# Substitutions in a nanobody against a Caulobacter DUF6883 protein

The target is a DUF6883 domain-containing protein from Caulobacter.

Target sequence: MKLPGGESVQIDPRKLVDYALSPTHPVGKHKARLFASRLGLTQADAPALEAALRIAAASQDATLIKSDAWGQRWQIDFMFQFGALSAMITSGWIVPADGSAVRLTSVFIARDPG

Starting nanobody, numbered sequentially along the chain: QVQLQESGGGLVQSGGSLRLSCAASRNISSFYSMGWYRQAPGNQRELVASITSDGSTNYVDSVKGRFTISRDIAENTVYLQMNSLNPEDTAVYYCKGYAVSGFTVDSYWGKGTQVTVSS

Backbone model:
């Protein structure tokens, strides 16, 4: 099953630069640490992560997590390679009920079980 | 396999202008994103401006309204027009490109060009 509207998504660059890849954000720094250690991907590499997220949204199977009056929340997991390193990425998306553009809600390195 | 070469750096007085060029050894439309980064002594390399394959641009707040990123696909060149320069813009400026194939992204850096803004 594909993400509805996945070929035309919105990715706020601040969600990448100021949160998920931010080494100083109080919560996001934990995500940023994993991106750096697992992929060598830092805040300056936000364009690389954005490119992968756009491809994933347009092409990968997605899982519907929740549906309510405000819209649908979807998850896409994909294997991402940055240079010589690779890691599984988990991404969250919202398909708003009002028909506005699908947008990224979360992104992080998928954790190993244990 | 991909080479990026910057030019156009130099010494300029405060309030002046420079245009940086980044020539690529392959078709620049094949990059998802190309951009300019800068590094002052003692600091980390930071994004200045970027342009994506669809022509969309992004700028760090400190350069908005003063710097313009552009590209010439026929010449395989990305430009940074820098106006109203001040001493805080002094840095080595690097060109960077991100090449995408499926879920694989490779990055390529240029060698850098020095920009020095005197008071």
């Amino acid at each position: 099953m594909k993400l509805p509207g996945g070929e035309s998504v919105q990715i706020d660059p601040r969600k990448l630069v100021d949160y998920a890849l931010s080494p100083t954000h109080p919560v996001g720094k934990h995500k940023a640490r994993l991106f750096a250690s697992r992929l060598g991907l830092t805040q300056a590499d936000a364009p690389a992560l954005e490119a992968a997220l756009r491809i994933a949204a347009a092409s990968q199977d997605a899982t519907l997590i929740k549906s309510d009056a405000w819209g649908q929340r979807w998850q896409i997991d994909f294997m991402f390679q940055f240079g010589a390193l690779s890691a599984m990425i988990t991404s969250g998306w919202i398909v708003p009920a009002d028909g506005s553009a699908v947008r990224l809600t979360s992104v992080f390195i998928a954790r190993d079980p244990g | 396999q991909v080479q990026l070469q910057e030019s156009g750096g130099g010494l300029v007085q405060s309030g002046g202008s420079l245009r940086l060029s980044c020539a690529a050894s392959r078709n620049i439309s094949s990059f998802y994103s190309m951009g300019w980064y800068r590094q002052a002594p003692g600091n980390q390399r930071e994004l200045v401006a970027s342009i994506t394959s669809d022509g969309s641009t992004n700028y760090v707040d400190s350069v908005k309204g003063r710097f313009t990123i552009s590209r010439d696909i026929a010449e395989n060149t990305v430009y940074l027009q820098m106006n109203s320069l001040n001493p805080e813009d002094t840095a080595v400026y690097y060109c960077k490109g991100y090449a995408v194939s499926g879920f694989t992204v490779d990055s390529y850096w240029g060698k850098g060009t020095q920009v020095t803004v005197s008071s």

All structures and effects on binding described here are computed, not measured.

Step 1. The binder substitution Thr52Asn exchanges one small polar side chain for another in CDR2, where the threonine has no steady contact with the target. The predicted outcome is no real change in binding. The asparagine is also out of reach, which probably explains the indifference. The starting design remains the incumbent, the best design so far.

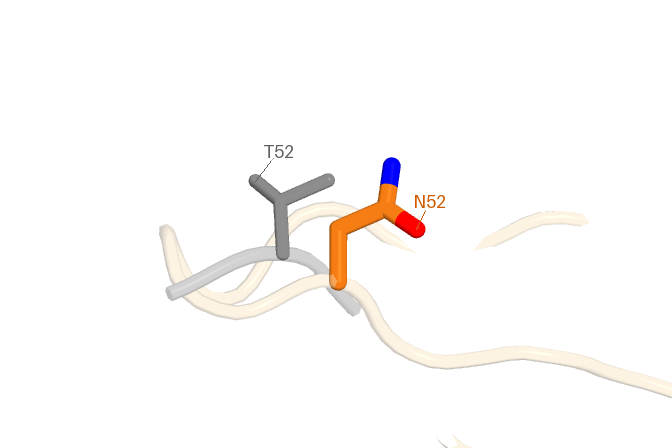
Thr52Asn, with no target residue near enough to draw; close-ups show the old side chain in gray, the new in orange and target residues in blue. The close-ups each come from a single predicted structure, whose polar contacts are dashed; a bond that most other predictions lack is treated as absent in the text.

Step 2. Tyr32Val and Ser33Thr in CDR1 accompany Thr104Phe in CDR3. The binder's Tyr32 hydrogen-bonds to Glu50 and Arg54 on a target helix and packs against them and Ala51. Ser33 grazes target Pro47, and Thr104 rests on target Gln81. The modelled verdict is a large impairment, with no reliable bound structure. Valine lacks tyrosine's reach and hydroxyl, a plausible cause, though the three substitutions cannot be separated.

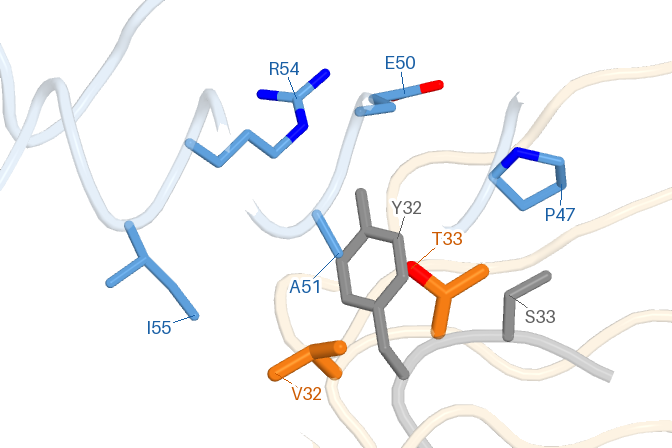
Tyr32Val and Ser33Thr with target Pro47, Glu50, Ala51 and Arg54.

Step 3. Three changes are made to the binder: Tyr32Arg, Ser33Gly and Tyr98Arg. Besides the CDR1 contacts just described, this affects Tyr98 in CDR3, which hydrogen-bonds to target Asp45 and the Ala44 backbone and packs on Asp45, Pro47, Ala48 and Phe82. Predicted binding declines steeply, and the variant's placement is uncertain. Flexible, charged arginines may be poor replacements for rings on this largely nonpolar surface.

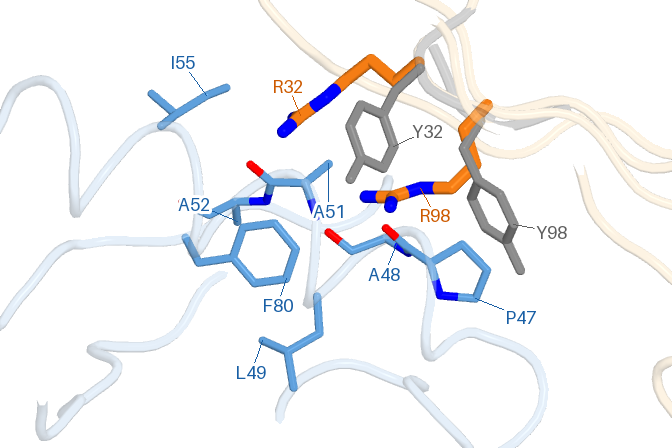
Tyr32Arg and Tyr98Arg, laid onto the incumbent's pose, near target Pro47, Ala48, Ala51 and Ile55.

Step 4. Ser30Asp adds a negative charge to CDR1, replacing a serine that makes no lasting target contact. With it in place, predicted binding is about the same as for the incumbent. The aspartate finds no partner either, so its charge seems to matter little. It is not retained.

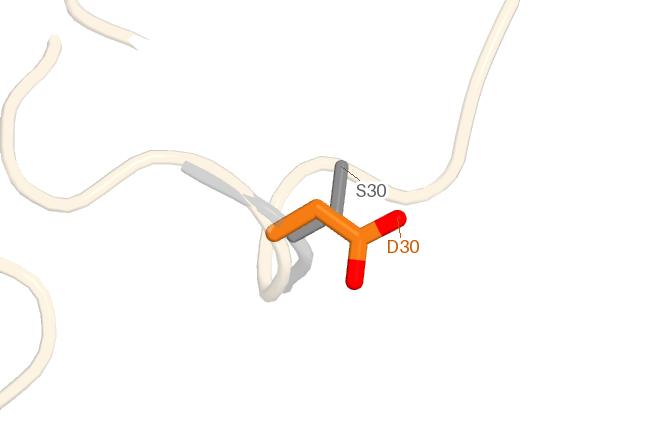
Ser30Asp, with no target residue close enough to be drawn.

Step 5. Tyr32Phe removes the hydroxyl from the binder ring that meets target Glu50 and Arg54. It comes with Gly102Leu and Ser107Asp in CDR3, whose old residues brush target Ile55 and Phe82, respectively. The computed outcome is a large loss of binding, and no dependable complex emerges. The missing hydroxyl is only one suspect: leucine may deny the loop a shape that glycine allows, and aspartate brings a charge near a hydrophobic ring.

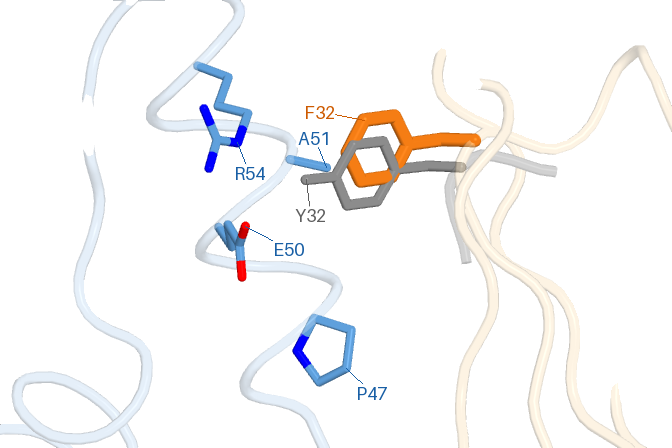
Tyr32Phe with target Pro47, Glu50, Ala51 and Arg54.

Step 6. Lys96Val replaces the CDR3 lysine that forms a salt bridge with target Asp45. The prediction for this substitution is a clear impairment. The complex can no longer be modelled with confidence, but a short, uncharged valine cannot make that bridge. Since nothing else changes, the charge pair probably helps hold the nanobody in place.

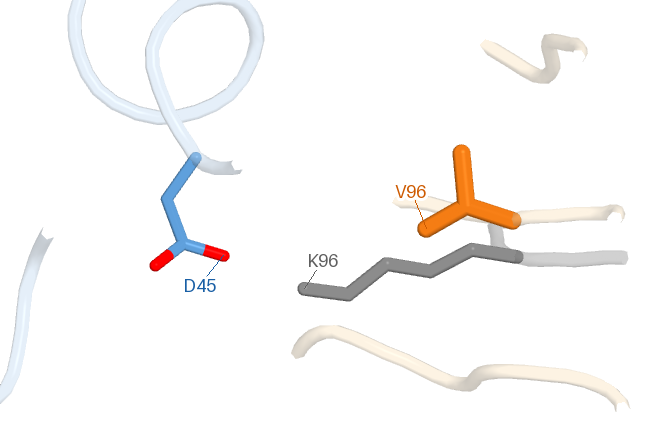
Lys96Val with target Asp45.

Step 7. The binder receives Phe103Met, Thr104Ile and Asp106Leu, all in CDR3. Phe103 packs on target Ile55, Ala56, Gln60 and Phe78, and its backbone hydrogen-bonds to that of Gln81. Thr104 lies on Gln81, while Asp106 hardly reaches Gly83. Predicted binding is essentially unchanged. Met103 keeps the backbone bond and most of the packing, trading Gln60 for Ala52. Ile104 still touches Gln81, and Leu106 settles on Gly83. A flexible nonpolar chain apparently can stand in for the ring, but the incumbent stays.

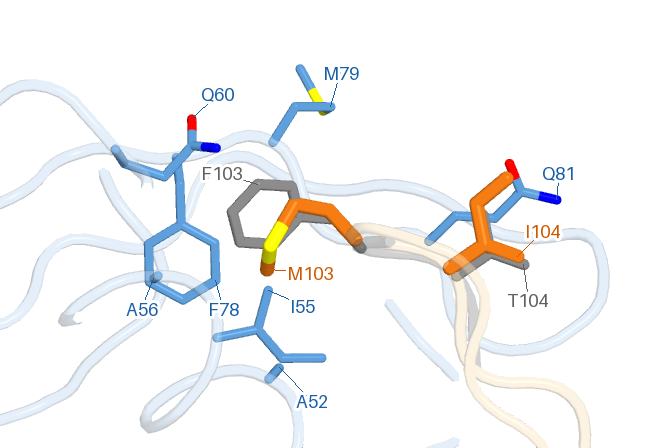
Phe103Met and Thr104Ile with target Ala52, Ile55, Ala56, Phe78 and Gln81.

Step 8. Ser30Asp is combined with Ser33Leu and Tyr98Phe. The binder's Ser30 is away from the target, Ser33 only skims Pro47, and Tyr98 both packs and hydrogen-bonds around Ala44 and Asp45. With these in place, predicted binding is stronger, and the variant becomes the incumbent. Leu33 now packs on Pro47. Phe98 gives up the hydrogen bonds and Phe82 but stays against Asp45, Pro47 and Ala48. Elsewhere, binder Val100 gains contact with target Ala51, Phe103 with Ala52 and Ser107 with Phe82, while Tyr32 loses Glu50. Better nonpolar packing seems to outweigh the lost polar contacts. Asp30 still touches nothing and was neutral alone, pointing to positions 33 and 98 without distinguishing them.

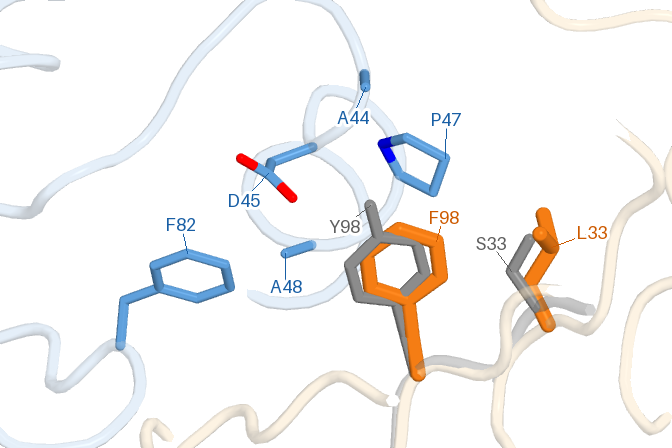
Tyr98Phe and Ser33Leu with target Ala44, Asp45, Pro47, Ala48 and Phe82.

Step 9. Phe103Trp enlarges the binder ring that sits among target Ala52, Ile55, Ala56, Gln60 and Phe78. The predicted outcome is a severe loss of binding, with no trustworthy pose to inspect. This pocket between helix and strand accepts phenylalanine and methionine, so tryptophan is probably too bulky. Crowding could also disturb the adjacent backbone bond to Gln81.

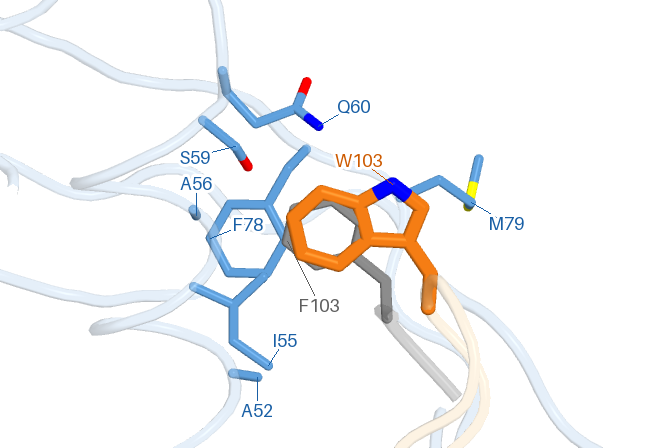
Phe103Trp with target Ala52, Ile55, Ala56, Gln60 and Phe78.

Step 10. Tyr32Asn, Thr104Ser and Val105Phe are tried together. In the incumbent, Tyr32 packs on target Ala51 and Thr104 on Gln81. Val105 nestles against target Ala48, Phe80 and Phe82, while its backbone hydrogen-bonds to the backbones of Gln81 and Gly83. The computed result is a major impairment, and the binding mode is unresolved. Phenylalanine may overfill the valine's space and pry the backbones apart, though losing the Tyr32 ring could matter as much.

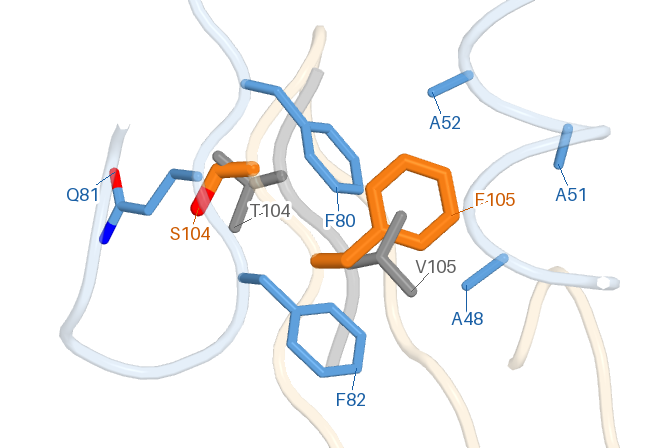
Val105Phe and Thr104Ser with target Ala48, Phe80, Gln81 and Phe82.

Step 11. One change is made to the binder, Ala99Leu, at a CDR3 position with no steady target contact. Predicted binding improves, and the substitution joins the incumbent. Leu99 does not touch the target either, so the contacts do not explain the gain. It might steady the loop between its interface neighbors Phe98 and Val100, but that is conjecture.

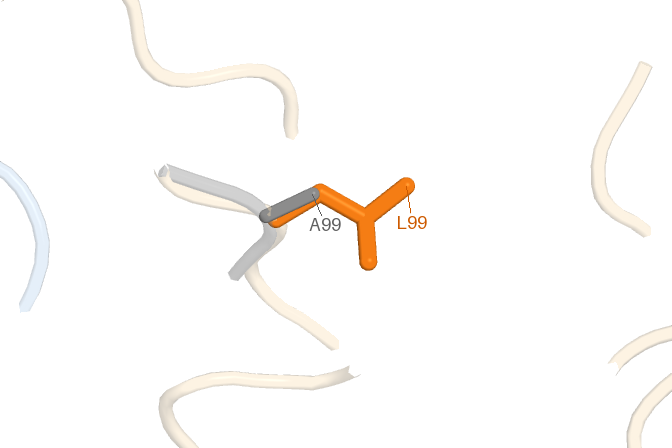
Ala99Leu, with no target residue within drawing distance.

Step 12. Tyr32Trp, Phe98Leu and Val105Asp alter the binder's contacts with target Ala51, with Asp45, Pro47 and Ala48, and with Ala48, Phe80 and Phe82, respectively. With them in place, predicted binding is far weaker than for the incumbent, and no convincing pose is found. Burying aspartate against phenylalanines should be costly, because the charge would lose water without gaining a partner. The other two changes may contribute.

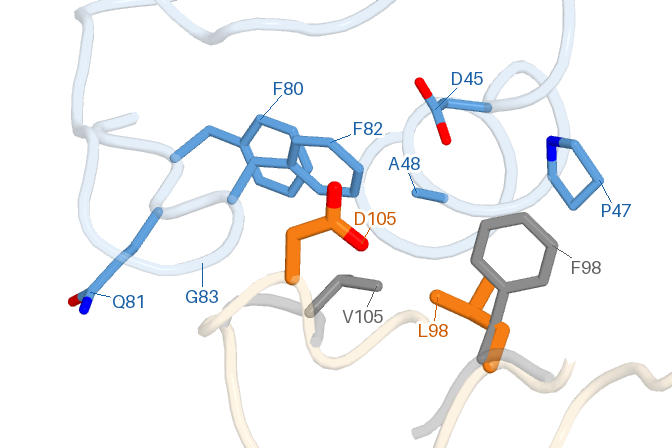
Val105Asp and Phe98Leu, laid onto the incumbent's pose, with target Pro47, Ala48, Phe80 and Phe82.

Step 13. The binder substitutions are Tyr32Leu, Phe103Tyr and Asp106Asn. Tyr32 rests on target Ala51, Phe103 fills the pocket by Ile55 and Phe78, and Asp106 grazes Gly83. The modelled outcome is a heavy loss of binding, leaving the new contacts uncertain. A hydroxyl at 103 adds length and polarity in a pocket that seems short of room, but the ring at 32 is also gone, so the cause is ambiguous.

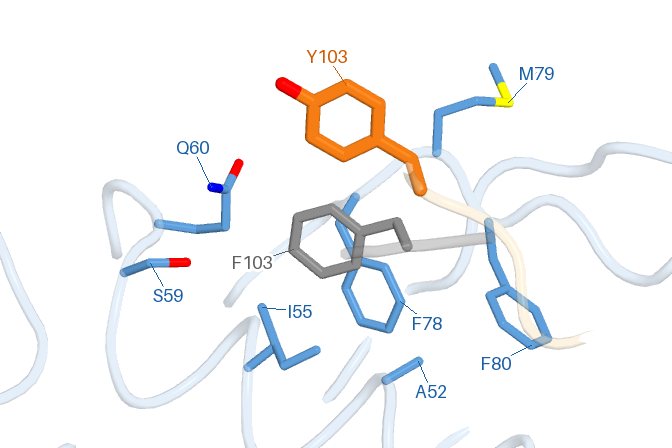
Phe103Tyr, laid onto the incumbent's pose, with target Ala52, Ile55, Gln60 and Phe78.

Step 14. Tyr32Lys, Thr104Ser and Val105His replace the binder residues lying on target Ala51, on Gln81 and in the hollow by Phe80 and Phe82. The prediction is a large impairment, without a credible docked structure. Histidine is bigger and more polar than valine, in keeping with a site that prefers something small and hydrophobic. However, every variant at 105 so far also changes Tyr32, so that preference remains an inference.

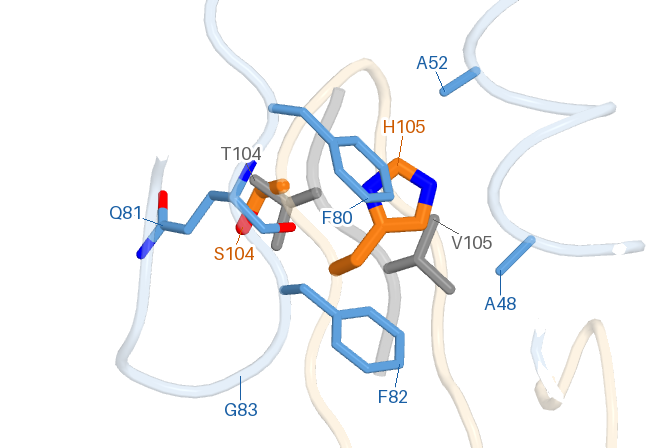
Val105His and Thr104Ser with target Ala48, Phe80, Gln81 and Phe82.

Step 15. The binder is given Met34Ile in CDR1, Thr52Asn in CDR2 and Asp106Asn in CDR3. Neither Met34 nor Thr52 has steady contact with the target, and Asp106 only brushes Gly83. The predicted outcome is an improvement, and all three pass into the incumbent. The new residues are just as peripheral, so contacts offer no explanation. Thr52Asn was neutral in the starting design, which hints at subtler effects from Ile34 or the removal of charge at 106.

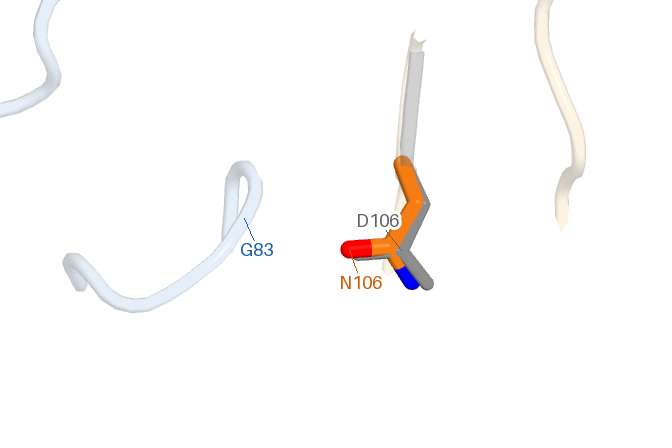
Asp106Asn with target Gly83.

Step 16. Tyr32Ala cuts the binder side chain that packs on target Ala51 down to a methyl group. With alanine in place, predicted binding is far weaker than for the incumbent. Ala32 makes no lasting target contact. This isolated change shows that a modest-looking contact can belong to an important residue: the ring may cover the helix, support the neighboring loops, or both. It also makes Tyr32 a stronger suspect in the earlier combinations that replaced it.

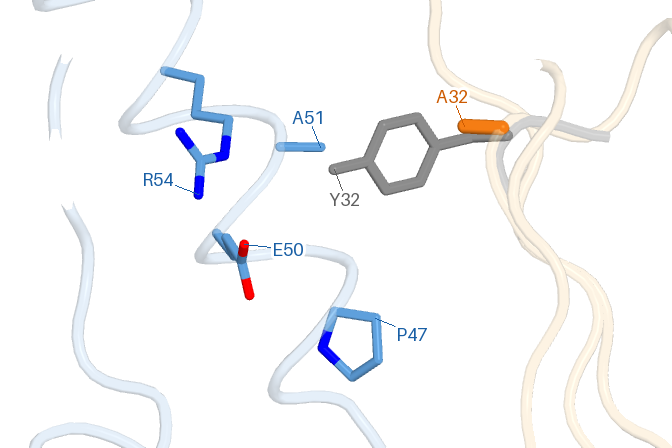
Tyr32Ala with target Pro47, Glu50, Ala51 and Arg54.

Step 17. Phe98Tyr and Asn106Asp restore two starting residues, alongside Phe103Leu. The binder's Phe98 packs on target Asp45, Pro47 and Ala48, Phe103 occupies its pocket, and Asn106 skims Gly83. The computed outcome is a large loss of binding. Leu103 keeps the phenylalanine's contacts, and Asp106 remains marginal. Tyr98 regains its hydrogen bonds to Ala44 and Asp45 and touches Phe82, but leaves Pro47, while the binder's framework Trp109 loses contact with Ala44. Accommodating the hydroxyl may cost more in packing than its bonds repay.

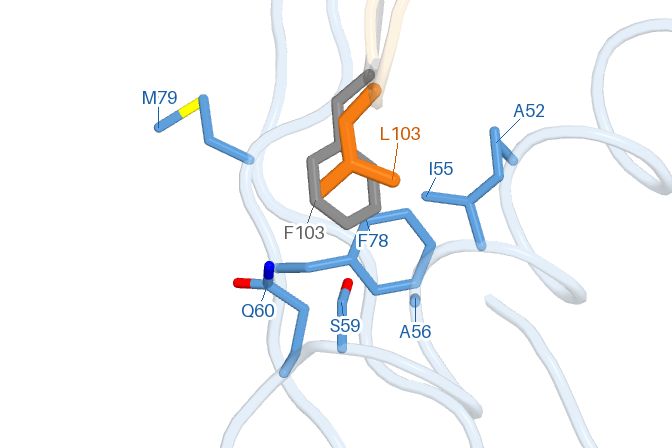
Phe103Leu with target Ala52, Ile55, Ala56, Gln60 and Phe78.

Step 18. Phe103Leu is tried alone, replacing the binder ring that touches target Ala52, Ile55, Ala56, Gln60 and Phe78. The prediction is a wash, and the incumbent stands. Leucine reaches the same residues and preserves the backbone bond to Gln81, so the pocket appears not to need aromaticity. The previous step's loss therefore probably involves Tyr98, Asp106 or both.

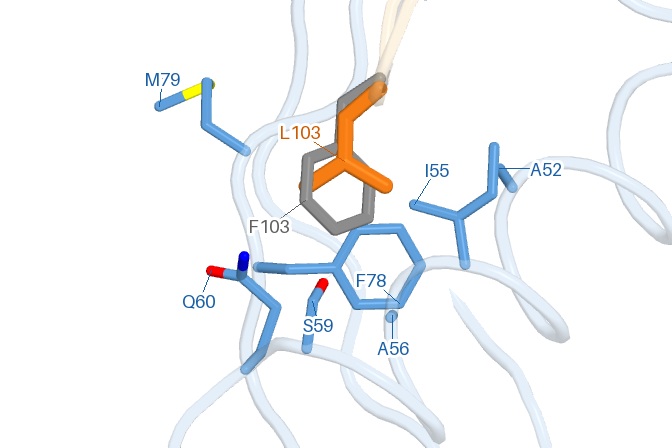
Phe103Leu on its own with target Ala52, Ile55, Ala56, Gln60 and Phe78.

The best design overall is the incumbent from step 15. It carries Ser30Asp, Ser33Leu, Met34Ile, Thr52Asn, Tyr98Phe, Ala99Leu and Asp106Asn, has a confidently modelled interface, and is predicted to bind far better than the starting nanobody.

Final sequence: QVQLQESGGGLVQSGGSLRLSCAASRNISDFYLIGWYRQAPGNQRELVASINSDGSTNYVDSVKGRFTISRDIAENTVYLQMNSLNPEDTAVYYCKGFLVSGFTVNSYWGKGTQVTVSS

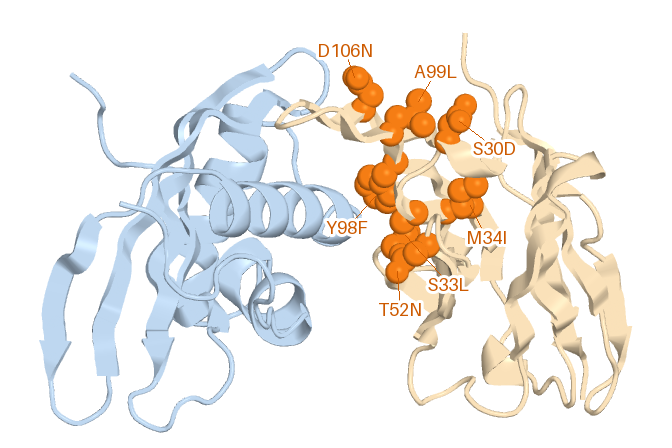
The final complex, with the target in pale blue, the binder in pale orange and side chains that differ from the start as orange spheres.

For this target, the predictions favor a CDR3 that pairs its backbone with target Gln81 and Gly83 while placing nonpolar side chains between helix and strand. Binder position 103 suits a medium-sized hydrophobic residue: phenylalanine, leucine or probably methionine. Position 105 appears best left as valine, against target Ala48, Phe80 and Phe82.

Along the target helix, the predictions favor tyrosine at binder position 32 and valine at 100 over Ala51, with Leu33 and Phe98 together covering Pro47. Just before the helix, binder Lys96 supplies the salt bridge to Asp45, while framework Tyr37 and Trp109 meet Ala44. Leu99 helps in the models for reasons the contacts do not reveal, as does the combination of Ile34, Asn52 and Asn106.

The clearest things to avoid are trimming Tyr32, removing the Lys96 charge and putting tryptophan at 103. Less directly, the predictions disfavor bulky or charged residues at 105, tyrosine at 103, and trading nonpolar packing for hydrogen bonds at 98.